# Mutations in a minibinder against the RuBisCO chaperone RbcX

The target was the RuBisCO chaperone RbcX from Cyanophyceae.

Target sequence: MDIKKVAKDTTKVLTSYLTYQAVIIITNQLTETNPGLAIWLSDFSSQGKIQDGEAYLEELLQENQELAFRVMTVRDHLAEEVAGYLPEMVRQGIQQGNMAHRRQYLERMTQLTTSETNPPD

Starting binder, 64 residues: MLDELFEMAQSILKQLKNSPGVSPAMKQFLIEQAKEIRDWFKEHAPGSPYLKKIEKELKEVLSQ

Predicted complex (target, then binder):
Amino acid sequence: MDIKKVAKDTTKVLTSYLTYQAVIIITNQLTETNPGLAIWLSDFSSQGKIQDGEAYLEELLQENQELAFRVMTVRDHLAEEVAGYLPEMVRQGIQQGNMAHRRQYLERMTQLTTSETNPPD
Amino acid sequence: MLDELFEMAQSILKQLKNSPGVSPAMKQFLIEQAKEIRDWFKEHAPGSPYLKKIEKELKEVLSQ
Repeated sequence: MDIKKVAKDTTKVLTSYLTYQAVIIITNQLTETNPGLAIWLSDFSSQGKIQDGEAYLEELLQENQELAFRVMTVRDHLAEEVAGYLPEMVRQGIQQGNMAHRRQYLERMTQLTTSETNPPD
Repeated sequence: MLDELFEMAQSILKQLKNSPGVSPAMKQFLIEQAKEIRDWFKEHAPGSPYLKKIEKELKEVLSQ
């Protein structure tokens, strides 16, 4: 296996770990303030999506944008708090991943507002 | 490149040792990736001192 592939896979694993930790933090907070939403988020998160944090966020963004942005914010803070345990590539990957998700969301919203003619190809 | 991959292995192993509240599923996910890095060193850089360090720490994690 190529060393770049192993490093990429490892970055994905660590990113997914931090994303999951962020979800745990948010779920615990919601248990006190909005228990129904805490249950929903816990169930949504348990559907076998834990191994791919970026796919998880993409799907969550479609279901509940506020929670998705909250997860992105919390995982960014976690990456900064554990910077001594975290390779810079993973920390920057979190920032780049958050920016990519936000960009994709904005592009989707722009297409919805400019649906006059959808240029094809 | 070897240094970066070792740093990643160290990060995983430190998360396994120091993280409260890690679910069994996420713990196994981290362990499997640490084993993947170990196996990469065994195949491509077996003389590296990084391999011994990874093996020692992984044994500690697996033995709890």

All structures and binding effects described here were computed, and none were measured.

## M8L

The M8L mutant was predicted to interact far more weakly than its parent, the starting design. M8, in the binder's first helix, had packed against target A7, T10, P87 and M89, whereas the mutant could not be placed reliably on the target. Leucine is also hydrophobic, but it is shorter and branched, so the site may need the reach and flexibility of methionine. M8 was retained.

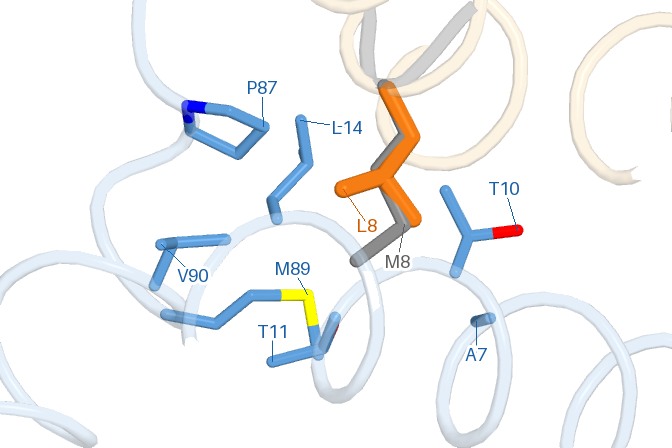
M8L near target A7, T10, P87 and M89, with the old side chain in gray, the new one in orange and target residues in blue. Throughout, dashed lines are the polar contacts of just the one model drawn; a bond that most other predictions lack is treated as absent in the text.

## N18D

In the computational screen, N18D was predicted to leave binding essentially unchanged. Neither asparagine nor aspartate at this helix 1 position made a persistent contact with the target, which probably explains why the added negative charge mattered so little. The mutation was not carried forward.

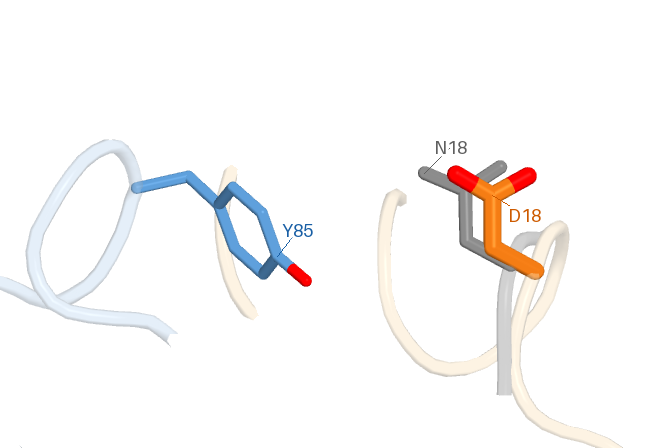
N18D, shown with target Y85.

## Q15E

Introducing Q15E improved predicted binding. Q15, in helix 1, had packed against target Y17 and formed a hydrogen bond with it. Glutamate kept both interactions and added a hydrogen bond to target Y85, although binder S23 lost its hydrogen bond and packing with target Y20. A carboxylate is a good acceptor for tyrosine hydroxyls, and engaging two of them may have outweighed that loss. This mutant became the parent.

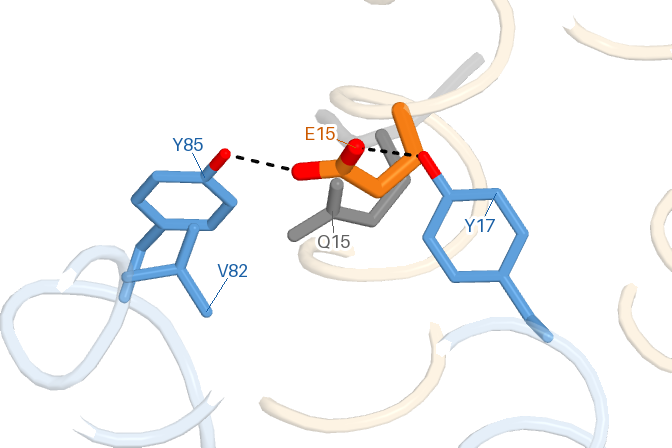
Q15E, shown with target Y17, V82 and Y85.

## H44M

The computed effect of H44M on binding was negative. H44, in helix 2, had rested against target M1, while the methionine that replaced it only grazed that residue. The flat imidazole ring may have offered the target's N-terminus a better packing surface than a flexible chain could. The parent kept H44.

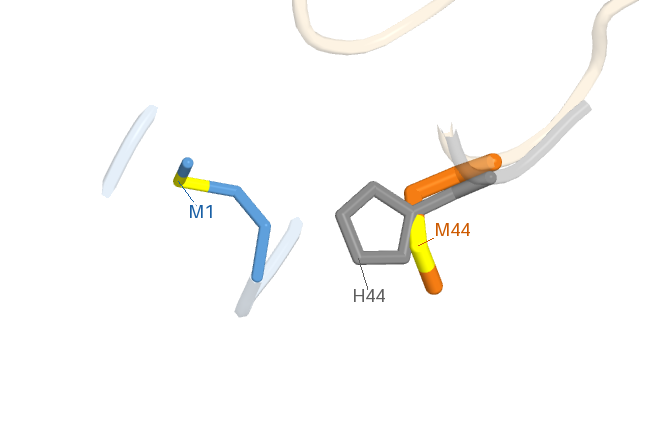
H44M beside target M1.

## W40L

Once W40L was in the sequence, predicted affinity was far lower. In the parent, W40 of helix 2 covered target M1, I3 and V6, and with leucine no dependable model of the complex emerged. Leucine has much less surface than an indole ring and probably could not span this hydrophobic patch at the start of the target chain. The mutation was discarded.

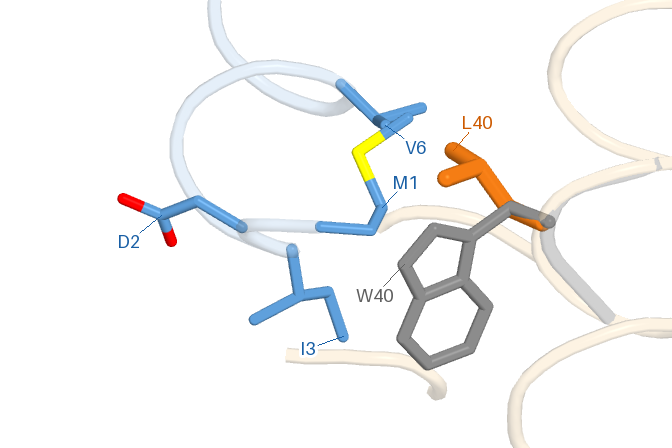
W40L laid onto the parent's pose, with target M1, D2, I3 and V6.

## S11F

In the models, the S11F mutant looked like a better binder than the parent. S11, in helix 1, had formed a hydrogen bond to the backbone of target Y85. Phenylalanine gave up that bond and instead packed against target L14, Y17, Y85 and L86, while binder S23 gained a backbone hydrogen bond to target Y20. The ring appeared to fill a hydrophobic and aromatic hollow that serine was too small to occupy, more than repaying the lost polar contact. S11F joined Q15E in the parent.

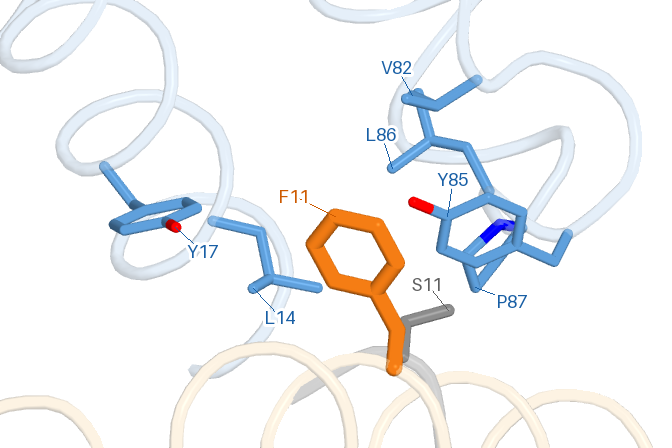
S11F among target L14, Y17, V82, Y85, L86 and P87.

## L30Y and Q33V

The modelled interaction of the L30Y and Q33V double mutant was much weaker than that of the parent. Both positions lie in helix 2, where L30 had packed on target Y17, and Q33 had lain against target T10 and V13 with a hydrogen bond to T10. The mutant had no trustworthy bound arrangement. Tyrosine may have crowded the interface, and valine both lacks a polar side chain and favors helices less than glutamine, but the two effects could not be separated. Neither mutation was kept.

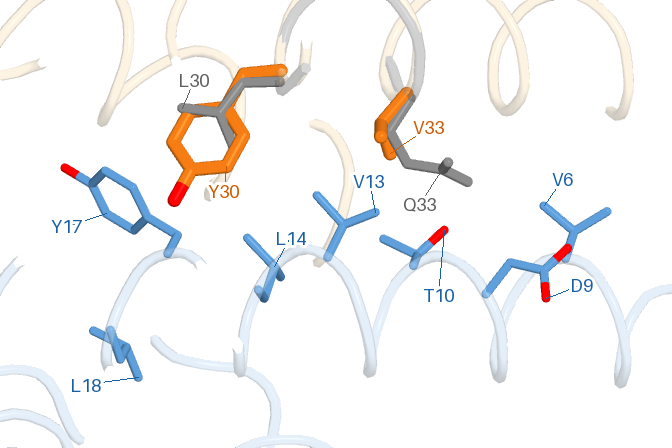
L30Y and Q33V laid onto the parent's pose, with target residues including T10, V13, L14 and Y17.

## E4Q and L5S

Screened together, E4Q and L5S were predicted to leave binding about the same. In helix 1, position 4 only brushed target M89, whether it held glutamate or glutamine. L5 had packed against target I3, V6 and A7, which the smaller serine scarcely reached. Meanwhile, binder E7 and F11 both gained packing on target P87, which may have offset the loss of hydrophobic contact. The parent was left as it was.

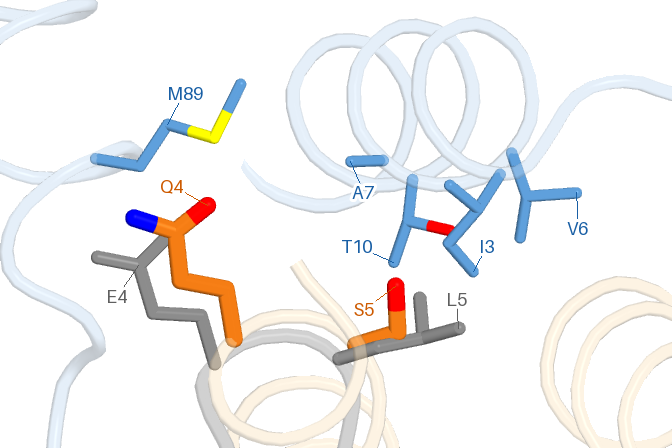
E4Q and L5S, shown with target I3, V6, A7, T10 and M89.

## L30M

Introducing L30M produced no appreciable shift in predicted binding. Methionine packed against target Y17 as leucine had, suggesting that either aliphatic side chain could fit there. Elsewhere, binder E4 gained a hydrogen bond to the backbone of target M89 and binder M26 reached target S16, while binder S23 lost its backbone hydrogen bond to target Y20. L30 was retained.

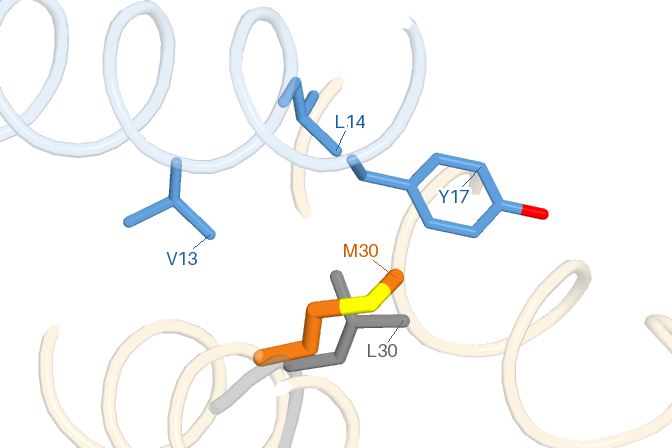
L30M beside target V13, L14 and Y17.

## K14Q

The predicted effect of K14Q was neutral. Lysine and glutamine at this helix 1 position both lay against target Y85. The contact probably relied on the methylene groups the two side chains share, with little contribution from the positive charge. The mutation was not adopted.

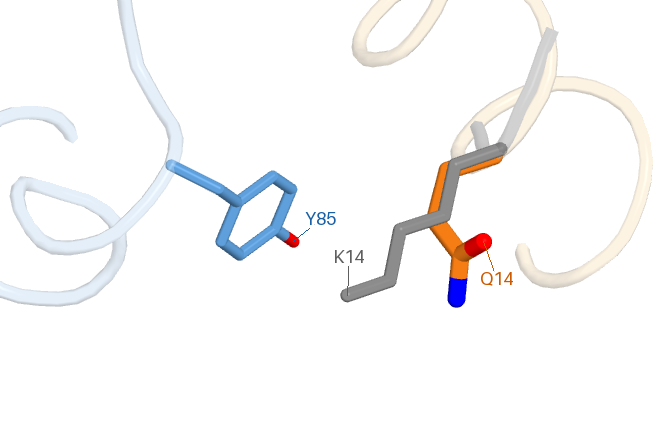
K14Q beside target Y85.

## L30F

With L30F in the sequence, computed affinity was lower. Phenylalanine touched more of the target than leucine had, adding V13 and L14 to Y17, and binder V22 also came to pack on target Y17. However, target Y20 lost both the backbone hydrogen bond from binder S23 and the packing from binder M26. Since flexible methionine had been tolerated here, the bulky, rigid ring may have gained its contacts by displacing neighboring parts of the interface. The parent kept L30.

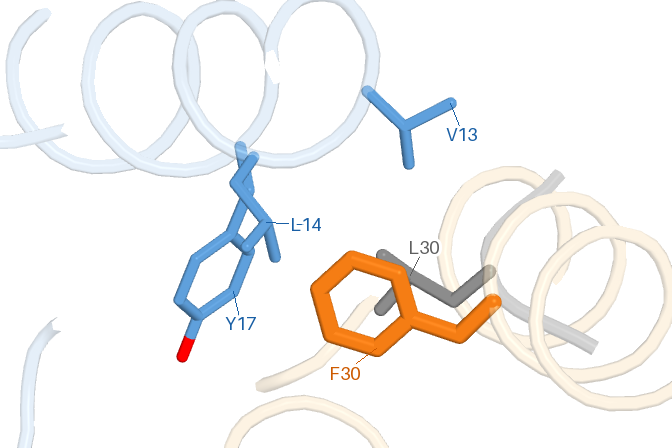
L30F beside target V13, L14 and Y17.

## M8Y

The M8Y mutant looked like a far worse binder than the parent in the predictions. Binder M8 had been nestled among target A7, T10, L14, P87 and M89, and with tyrosine the binder's position on the target became uncertain. A large ring bearing a hydroxyl probably did not fit this mostly nonpolar pocket. Together with M8L, the result pointed to a preference for a slender, unbranched side chain, and M8 again stayed.

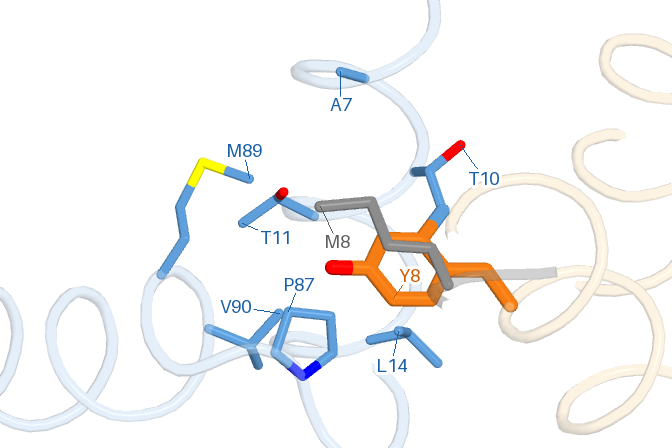
M8Y among target A7, T10, T11, L14, P87, M89 and V90.

## L2Q and I37V

The predicted interaction of the mutant carrying L2Q and I37V gained strength over the parent. In helix 1, L2 had only skimmed target I3, whereas glutamine packed against it. In helix 2, I37 had packed on target T10, whereas the shorter valine made just glancing contact with target V6 and T10.

Other contacts shifted as well. Binder E4 gained packing on target P87 and M89, and binder E7 on P87. Packing was lost between binder M8 and target M89 and between binder K14 and target Y85, as was the hydrogen bond from binder S19 to target Y17. The binder may have settled a little differently, but these contacts did not clearly explain the gain, and neither mutation was tested alone. Both were carried into the parent.

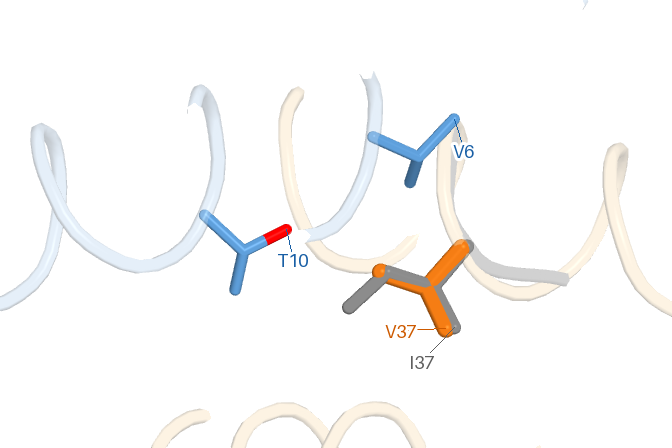
I37V, shown with target V6 and T10.

## Q33S

The screen predicted about the same binding for Q33S as for the parent. Binder Q33 had packed against target D9, T10 and V13 and formed a hydrogen bond to T10. Serine kept only the V13 contact, and binder E36 came close to the similarly charged target D9. That these changes carried no evident cost suggested that the glutamine's hydrogen bond was dispensable. The mutation was not kept.

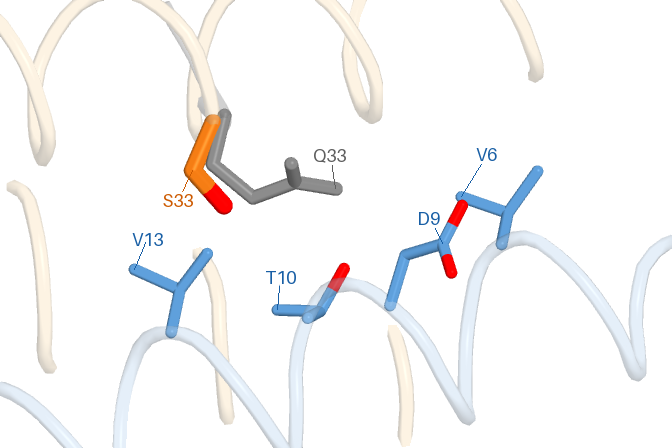
Q33S beside target V6, D9, T10 and V13.

## S23W

Introducing S23W brought no real change in modelled binding. At this binder loop position, tryptophan preserved the backbone hydrogen bond to target Y20 and added packing on target Y20, I24, S45 and S46. Binder M26 gained contact with target I50, while binder L5 lost contact with target I3. The extra packing may have been balanced by that loss or by the cost of ordering a large side chain on a loop. S23 was retained.

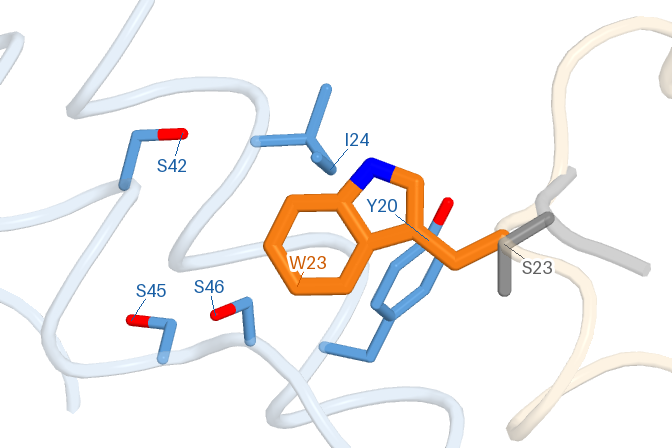
S23W, shown with target Y20, I24, S42, S45 and S46.

## E4L

The effect of E4L on binding was computed to be neutral. Leucine in helix 1 packed against target P87 and M89, as glutamate had. Binder K14 regained its packing on target Y85 and binder E15 its hydrogen bond to that residue, while binder E7 lost contact with target P87. Position 4 may be too exposed for added hydrophobicity to help. The parent was unchanged.

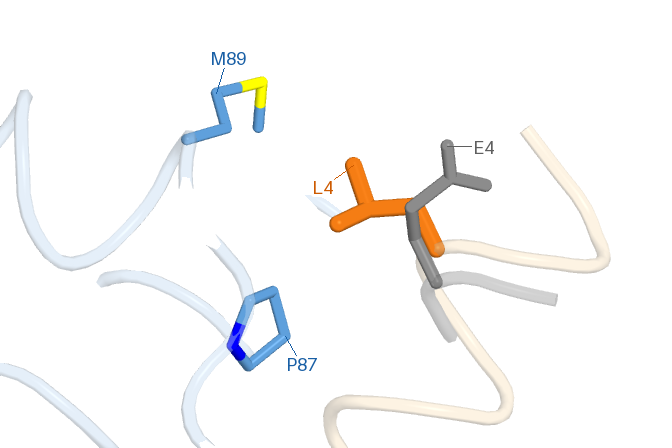
E4L beside target P87 and M89.

## Q33F

Once Q33F was present, expected affinity was much lower. Binder Q33 had fitted against target D9, T10 and V13, with a hydrogen bond to T10, but the phenylalanine mutant yielded no convincing complex. Serine had given up the same hydrogen bond without penalty, so the likelier cause was a bulky ring pressed against this partly polar stretch of target helix. The mutation was discarded.

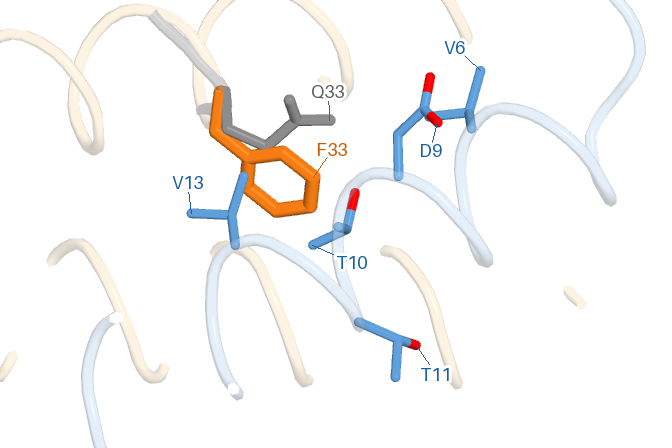
Q33F laid onto the parent's pose, with target V6, D9, T10, T11 and V13.

## The design with L2Q, S11F, Q15E and I37V

The best design overall carried L2Q, S11F, Q15E and I37V. It was predicted to bind far better than the starting design, and its interface was modelled with confidence.

Final binder sequence: MQDELFEMAQFILKELKNSPGVSPAMKQFLIEQAKEVRDWFKEHAPGSPYLKKIEKELKEVLSQ

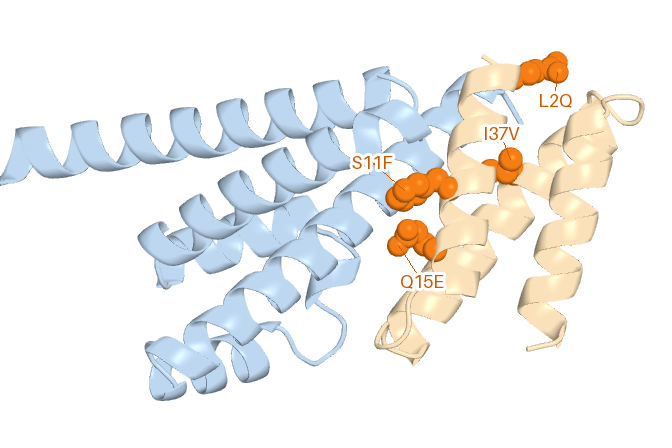
The whole final complex, with the target in pale blue, the binder in pale orange and the side chains that differ from the start as orange spheres.

## What the predictions favored against RbcX

The predictions favored a binder built around three hydrophobic anchors, each with its own shape. A slender methionine at position 8 fitted between the target helix bearing A7, T10, T11 and L14 and target P87 and V90. Phenylalanine at position 11 packed among target L14, Y17, V82 and L86 in the final model. A broad tryptophan at position 40 covered target I3 and V6 and formed a hydrogen bond to the backbone of target M1. Nearby, at binder position 44, histidine was preferred to methionine.

Around target Y17, the models favored glutamate at binder position 15 as a hydrogen bond acceptor, although its second bond, to target Y85, did not persist in the final design. At binder position 30 they favored a medium-sized aliphatic residue, either leucine or methionine. Binder Q2 and V37 were favored as a pair, with their separate contributions unknown.

The changes to avoid, according to the predictions, were leucine or tyrosine at binder position 8, leucine at 40, phenylalanine at 30 or 33, and L30Y combined with Q33V. Position 33 accepted a polar glutamine or serine, and the substitutions tried at binder positions 4, 5, 14, 18 and 23 made little difference. More contacts did not by themselves mean better predicted binding: of the positions given a new aromatic ring, only position 11 benefited, apparently because the target offered both room and nonpolar surface there.